# Side-chain substitutions in a nanobody against a START-like domain

The target was a START-like domain-containing protein from Bacteroidota.

Target sequence: MDRKKFKVEFLFRASPKIVYSFLSTPDNLTRWFCDDCNLVDGQFSFDWEGNEEIAFLLESQEDSYLRLQWEDFPDEYLEYKMSRSEVTAETILEITAFCDEDEVEEEKDFWATQMESLRRAMGG

Starting nanobody, numbered sequentially rather than by an antibody scheme: EVQLVESGGGLVQPGRSLTLSCAASGFTSSYRNMGWYRQAPGKQRELVAAITPRSTKYADSVKGRFTISRDNAKNSIYLQMNSLRPEDTALYYCAARRIGNRKDYWGQGTQVTVSS

Here is the predicted structure of the unmutated complex.
């Protein structure tokens, strides 16, 4: 099965600053993304039901950009890009990730579910 | 369709060994975080062992007795359970987790009963 890069976009009423903090701060990440989180010297530790995953913060720009490289799958990454819509003033969040070729639509649907959790965590 | 099928459970005497198998279909297991979980009656489900391409992890209660392994050619993972104790009695589940999120696929489970 080939691994495919895919992108999805979501809109939030929250500012890019608020969205960025919920994507980059361990205390906020545990409210929607994972069960436990630590960040030490550019290394994230995420935990789901006792299963730990390590990601390296490769690149960031405050309030606009994050890229995480997975330790166990170094050719794969999770990337967040944030911008403001000139028309609606909503925050546009673009997510880049990887999955099996035949799972792209299922993965996009799952990200939509995760983004609803993020929206709830930010206060609606 | 993603499927996980466990096998190898049964009734064994304390101190004996069992090997559990989990055959995966519909995805390549080497691109997932895979694991074994167990649930005893009246208890919460707990992680027993997990395997990634680079590492393994074990619950403290099974360290030194259980070994998780992966066979990429058979798209399968295994749990070798040695020195079994009555407290290891549980329904054992195979699970596959996508990288970087909570999405899980679960098997139906295989019963392990350790009794005299």
């Amino acid at each position: 099965m080939d691994r495919k890069k895919f992108k999805v976009e979501f809109l939030f009423r929250a500012s890019p600053k608020i969205v960025y903090s919920f994507l980059s701060t361990p205390d906020n990440l545990t409210r929607w993304f994972c069960d436990d989180c630590n960040l030490v010297d550019g290394q994230f530790s995420f935990d789901w039901e006792g299963n730990e995953e390590i990601a390296f913060l490769l690149e960031s720009q405050e309030d606009s950009y994050l890229r995480l490289q997975w330790e166990d799958f170094p050719d794969e990454y999770l990337e967040y890009k944030m911008s403001r819509s000139e028309v609606t003033a909503e925050t546009i969040l673009e997510i880049t990730a990887f999955c099996d070729e035949d799972e792209v639509e299922e993965e996009k649907d799952f990200w939509a579910t995760q983004m609803e959790s993020l929206r709830r965590a930010m206060g609606g | 369709e993603v499927q996980l099928v466990e096998s190898g459970g049964g009734l064994v005497q304390p101190g004996r060994s069992l090997t559990l198998s989990c055959a995966a279909s519909g995805f390549t297991s080497s691109y997932r975080n895979m694991g074994w979980y167990r649930q005893a009656p009246g208890k919460q489900r707990e992680l027993v062992a997990a395997i990634t391409p680079r590492s393994t992890k074990y619950a403290d209660s099974v360290k030194g007795r259980f070994t998780i392994s992966r066979d990429n050619a058979k798209n399968s993972i295994y749990l070798q359970m040695n020195s079994l104790r009555p407290e290891d009695t549980a329904l054992y589940y195979c699970a596959a987790r996508r990288i970087g999120n909570r999405k899980d696929y679960w098997g139906q489970g295989t019963q392990v009963t350790v009794s005299s």

All the structures and binding effects described here were computed by a prediction model, and none was measured in a laboratory.

Design 1. K103F replaced a lysine in the binder's CDR3 that lay against target E106 and F110 and formed a salt bridge with E106. On this prediction, the substitution made binding stronger, and the design became the current lead. The phenylalanine kept the F110 contact without the salt bridge, while binder T28, N33 and Y37 gained hydrogen bonds. A positive charge seemed dispensable here, though the benefit may have come partly from those wider shifts.

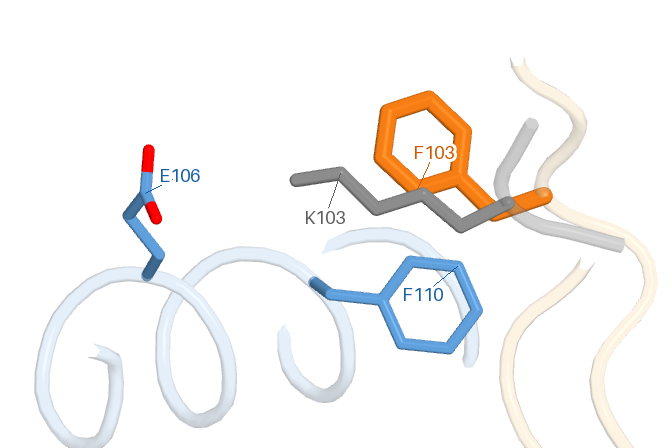
K103F beside target E106 and F110, with the old side chain in gray, the new one in orange and target residues in blue. Only one of the repeated predictions is pictured each time, with dashes for its possible hydrogen bonds; some don't hold up in repeat predictions, and the text doesn't count them.

Design 2. N101P changed a CDR3 asparagine that rested on target F110. The model gave the target a looser partner, so the lead stood. Proline touched target W48, F110 and Q114 and made a backbone hydrogen bond to W48, but binder T28 and N33 lost their new hydrogen bonds. Its rigid ring may have constrained the loop unfavorably.

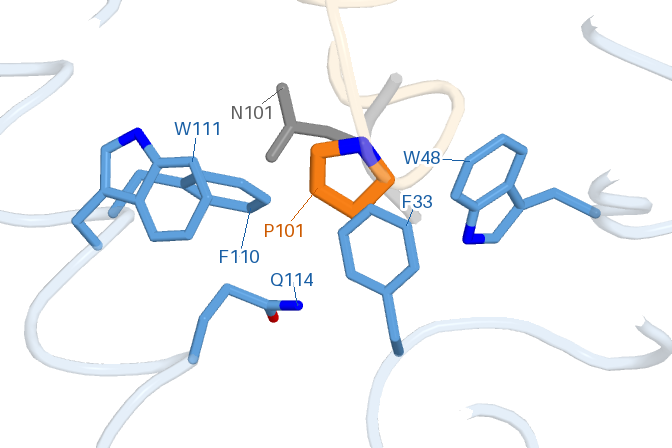
N101P among target F33, W48, F110, W111 and Q114.

Design 3. N101D turned the same asparagine, beside target F110, into an acid. With it in place, the binder was predicted to bind far worse. No reliable pose emerged, leaving no contacts to interpret. One plausible cause was repulsion from the nearby target helix carrying E106 and E107.

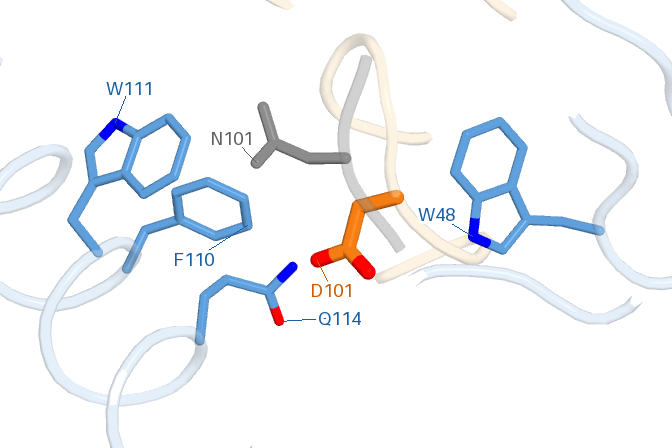
N101D with target W48, F110, W111 and Q114.

Design 4. P53F replaced a CDR2 proline that sat against target F73. Predicted recognition of the target deteriorated sharply. Despite its size, the phenylalanine only grazed target D72 and F73, and neighboring binder T52 lost its F73 contact too. The compact proline probably held CDR2 in a shape that fitted this target loop.

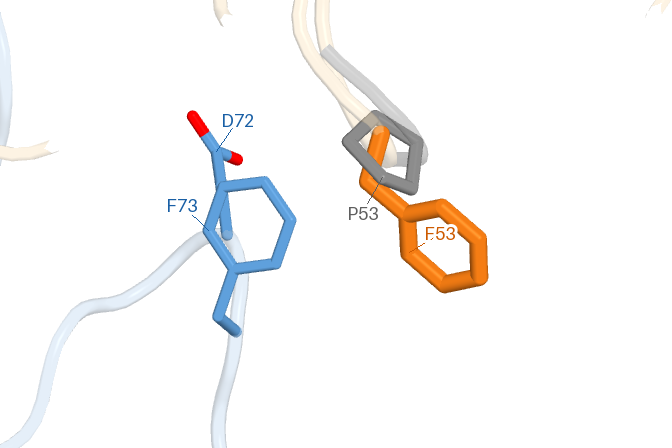
P53F next to target D72 and F73.

Design 5. I99F enlarged a CDR3 isoleucine nestled against target W70 and F73. The prediction was for much weaker binding. The ring reached the same two aromatics, but binder T28 and R54 lost hydrogen bonds and T52 came off target F73. The extra bulk may have nudged the other loops out of position.

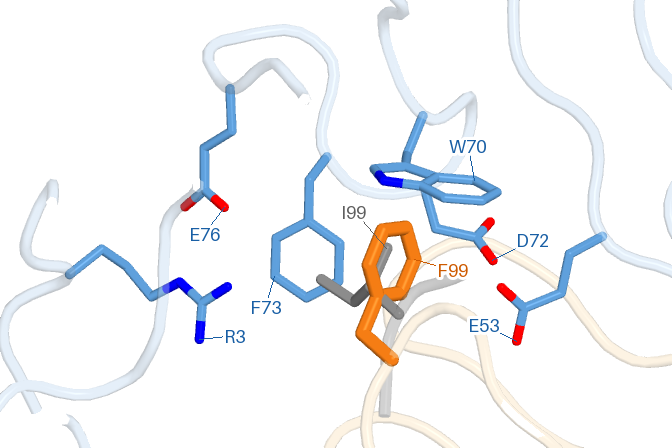
I99F surrounded by target R3, E53, W70, D72, F73 and E76.

Design 6. F103P removed the binder ring that leaned on target F110. In the model, the target found this an essentially unchanged partner, and the lead kept F103. Proline touched target E49 instead, and CDR1 rearranged its contacts around target D100 and E103. An aromatic ring therefore seemed inessential at this position.

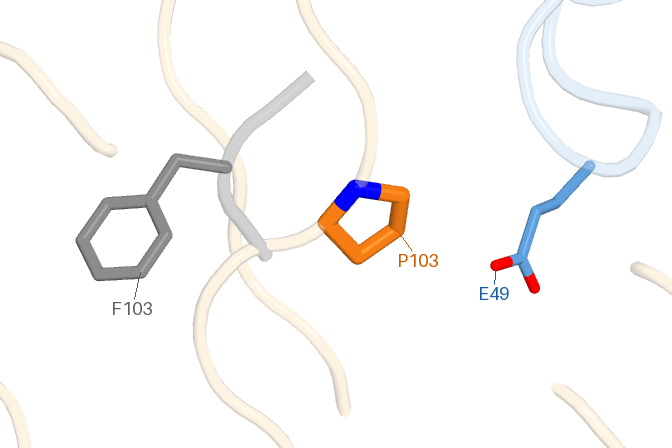
F103P near target E49, with the old binder laid onto the new pose.

Design 7. N101H exchanged the binder asparagine on target F110 for histidine. With this substitution, the binder was expected to bind better, and it became the current lead. Histidine kept the F110 contact and made a hydrogen bond to target E107, as the asparagine had in the starting design. A polar ring probably suited a spot with both an aromatic and an acidic neighbor.

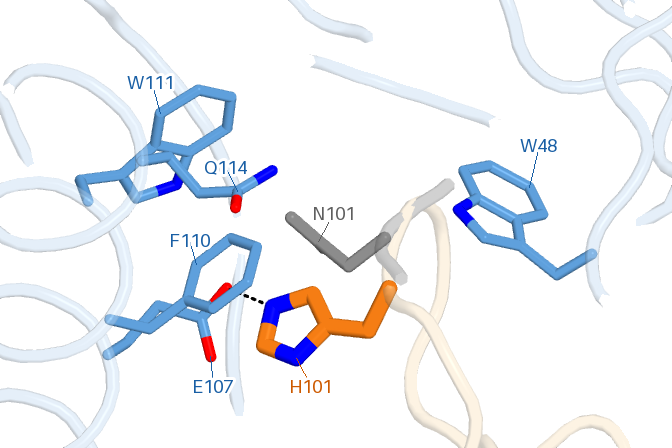
N101H with target W48, E107, F110, W111 and Q114.

Design 8. I99R and F103P came together, replacing the binder isoleucine on target W70 and F73 and the phenylalanine that now lay against target E49 and N51. Computed recognition deteriorated. Arginine kept both aromatic contacts and formed a salt bridge with target E76, but approached the positively charged target R3, while proline touched only E49. Repulsion may have contributed, although neither substitution was tried alone on this lead.

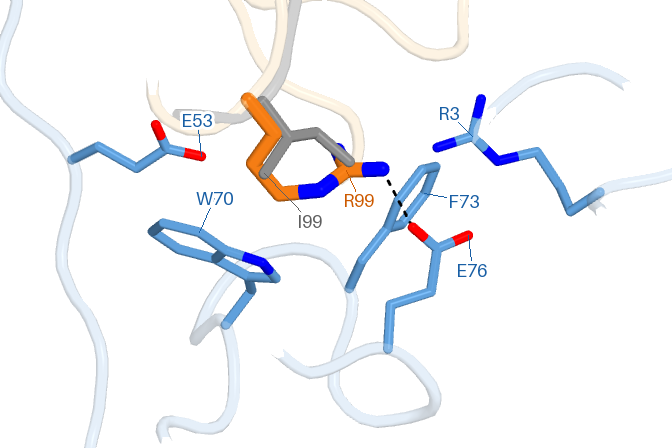
I99R among target R3, E53, W70, F73 and E76.

Design 9. I99K and F103Y altered the same binder pair, which touched target W70 and F73 and target E49 and N51, respectively. Binding was predicted to be far weaker. Lysine formed salt bridges with target E53 and D72, and tyrosine hydrogen-bonded to target N51, which lost its bond to binder R97. Holding a charge against aromatics may have cost more than the salt bridges repaid, but the tyrosine could have shared the blame.

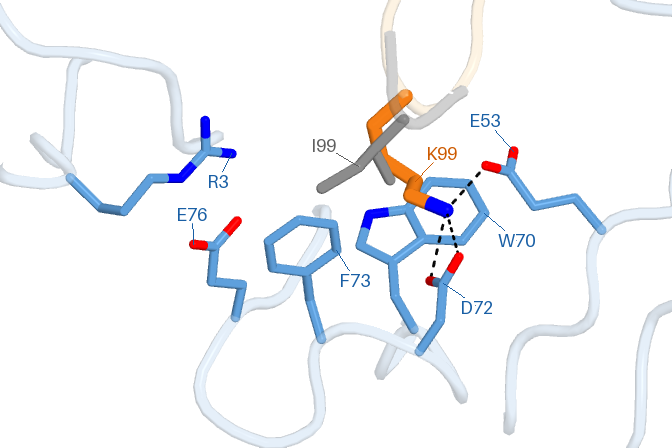
I99K with target R3, E53, W70, D72, F73 and E76.

Design 10. G100M added a side chain to a CDR3 glycine whose backbone hydrogen-bonded to target E53. The result was a looser partner in the model. Methionine kept that bond and reached target F33, W48, W70 and W111, yet binder framework residues Y37 and R45 let go of target E49. Filling the aromatic patch apparently came at the expense of the framework's fit.

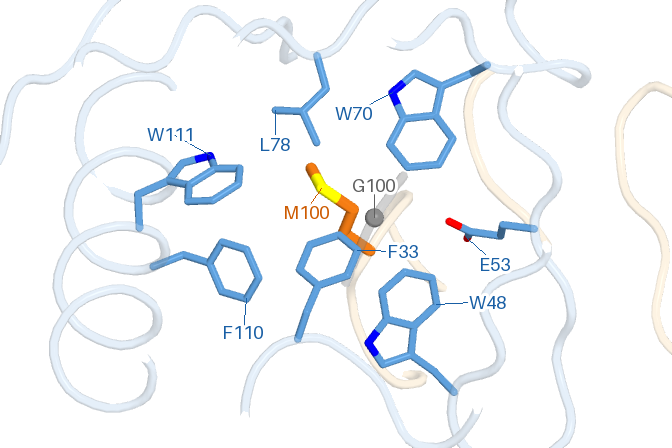
G100M amid target F33, W48, E53, W70 and W111.

Design 11. H101F replaced the binder histidine that touched target F110 and hydrogen-bonded to E107. This version was predicted to bind worse. Phenylalanine lay against target F110 and Q114 but had no polar atom to offer E107. That loss suggested that histidine's value went beyond having a ring.

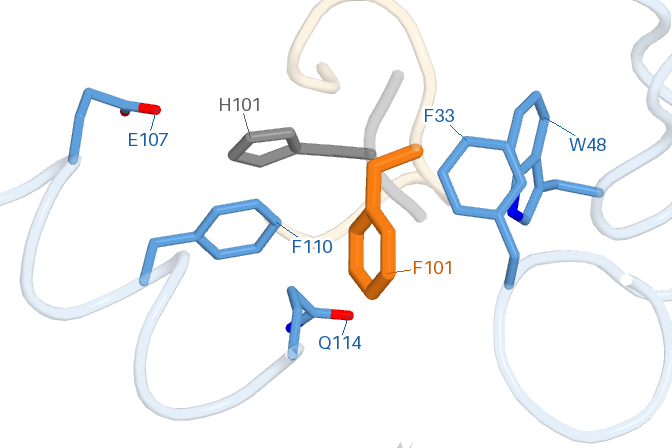
H101F beside target F33, W48, E107, F110 and Q114.

Design 12. R97Y and G100V changed two CDR3 residues. The arginine had touched target W48, hydrogen-bonded to N51 and formed a salt bridge with E53, which also bonded to the glycine's backbone. Modelled recognition declined. Tyrosine kept a bond to N51 and valine met target F33, W48, W70 and F110, but both links to E53 disappeared. Added nonpolar contact seemed a poor trade for them, though the two substitutions' effects could not be separated.

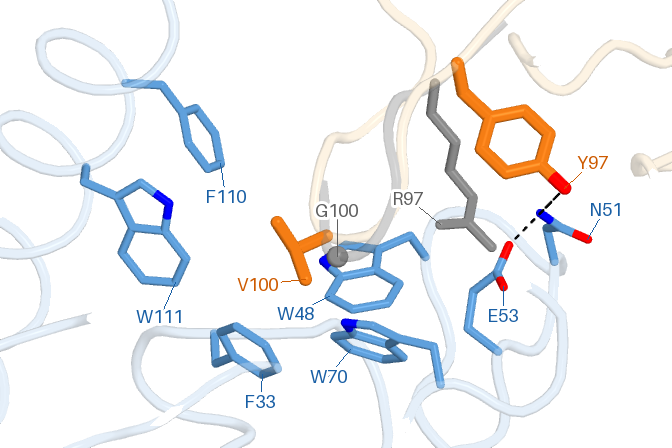
G100V and R97Y with target F33, W48, N51, E53, W70 and F110.

Design 13. I99R and H101N replaced the binder isoleucine on target W70 and F73 and the histidine on target E107 and F110. On this prediction, the pair made binding much weaker. Arginine again paired with target E76 while sitting close to R3, and asparagine kept F110 but lacked the E107 bond. Undoing an earlier gain probably compounded a poorly placed charge.

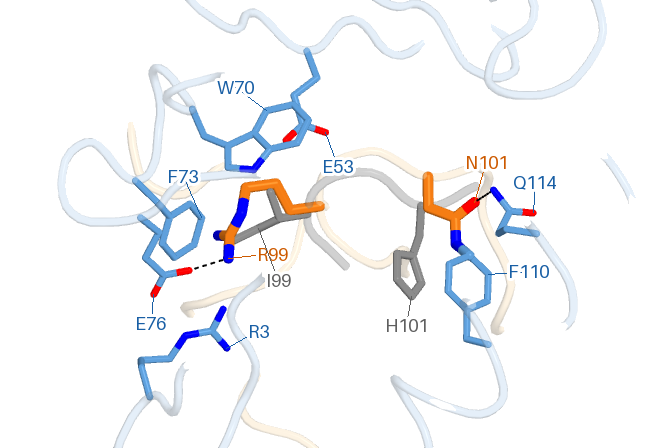
I99R and H101N with target R3, W70, F73, E76 and F110.

Design 14. R97I removed the binder arginine that engaged target W48, N51 and E53. The target was predicted to find this a looser partner. Isoleucine merely brushed E53 and could form neither the salt bridge nor the hydrogen bond. The position appeared to need arginine's reach and charge.

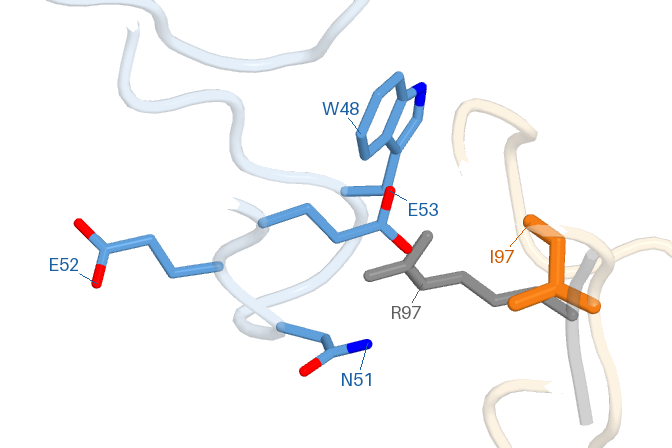
R97I near target W48, N51, E52 and E53.

Design 15. Y31R replaced a CDR1 tyrosine lying against target R3 and F73. With it in place, the binder was expected to bind about the same, and the lead kept Y31. Arginine preserved both contacts and hydrogen-bonded to the backbone of target M1. That bond may have offset the cost of a positive charge near R3.

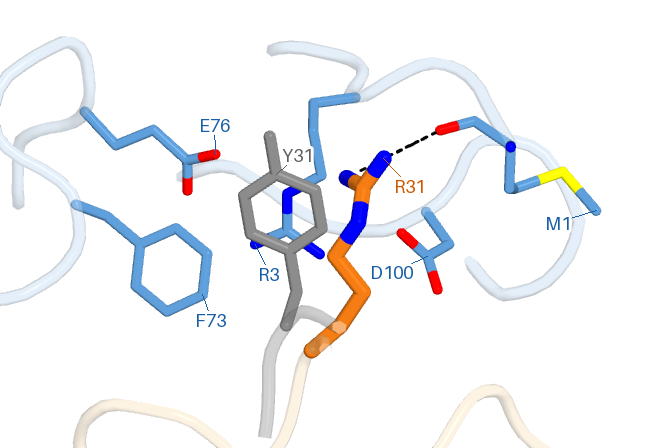
Y31R with target M1, R3, F73, E76 and D100.

Design 16. N33Y and R54K changed a CDR1 asparagine that hydrogen-bonded to target N51 and a CDR2 arginine that rested on target D72 and P74. Predicted recognition improved, and this design became the current lead. Tyrosine hydrogen-bonded to target E53 and D72 and lay against F73, while lysine stayed on D72 and bonded to the backbone of target E71. Binder T52 lost its hold on D72. Tyrosine's hydroxyl and ring plausibly suited this acidic and aromatic patch, but neither substitution was tested alone, so the credit belonged to the pair.

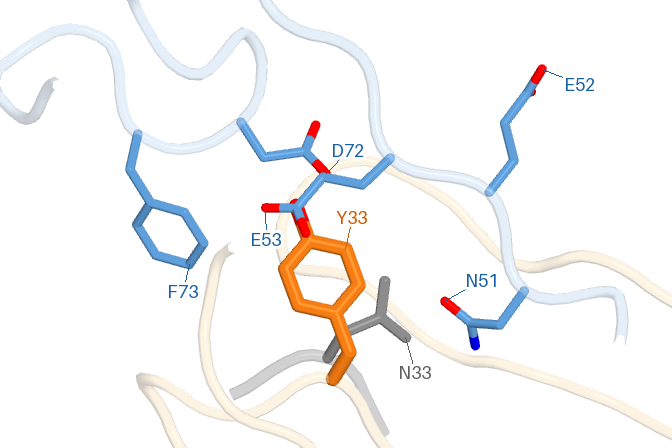
N33Y among target N51, E52, E53, D72 and F73.

The best design overall was design 16, which carried N33Y, R54K, N101H and K103F. It was predicted to bind far better than the starting nanobody, and its interface was modelled with confidence.

Final sequence: EVQLVESGGGLVQPGRSLTLSCAASGFTSSYRYMGWYRQAPGKQRELVAAITPKSTKYADSVKGRFTISRDNAKNSIYLQMNSLRPEDTALYYCAARRIGHRFDYWGQGTQVTVSS

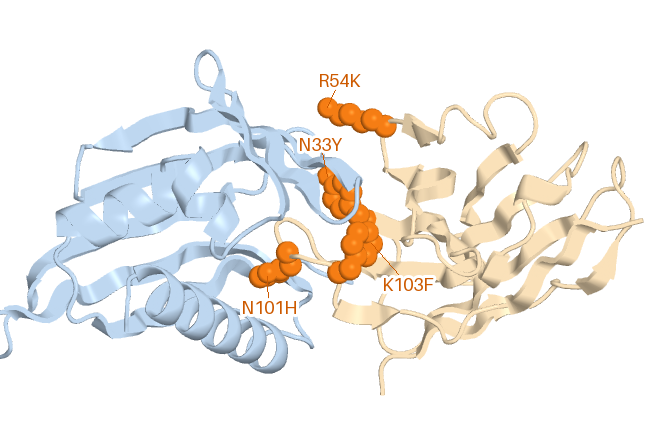
The whole final complex, with the target in pale blue, the binder in pale orange and the side chains that differ from the start as orange spheres.

The predictions favored a binder that met this target's acids with basic or hydrogen-bonding groups and its aromatics with closely fitted side chains. CDR3 carried much of the interface. Its preferred residues were arginine at 97 for target N51 and E53, a branched aliphatic isoleucine at 99 for target W70 and F73, glycine at 100, and a hydrogen-bonding histidine at 101 for target E107. At binder position 103, uncharged phenylalanine did better than lysine, and proline alone did about as well as phenylalanine. Binder R98 formed salt bridges with target E103, E106 and E107, and binder R102 with target D35, though neither was varied.

Outside CDR3, the predictions favored a compact proline at 53 against target F73, along with the combination of tyrosine at 33 and lysine at 54 around target D72. Binder position 31 accepted tyrosine or arginine, and framework Y37 and R45 held target E49. The binder changes to avoid were a bulky ring at 53 or 99, an acid, proline or purely nonpolar ring at 101, loss of the arginine at 97, and added bulk at 100. Positive residues at 99 also fared poorly, although they appeared only alongside other substitutions. Several designs gained local contacts while losing others farther away and were predicted to bind worse, so each substitution had to be judged across the whole interface.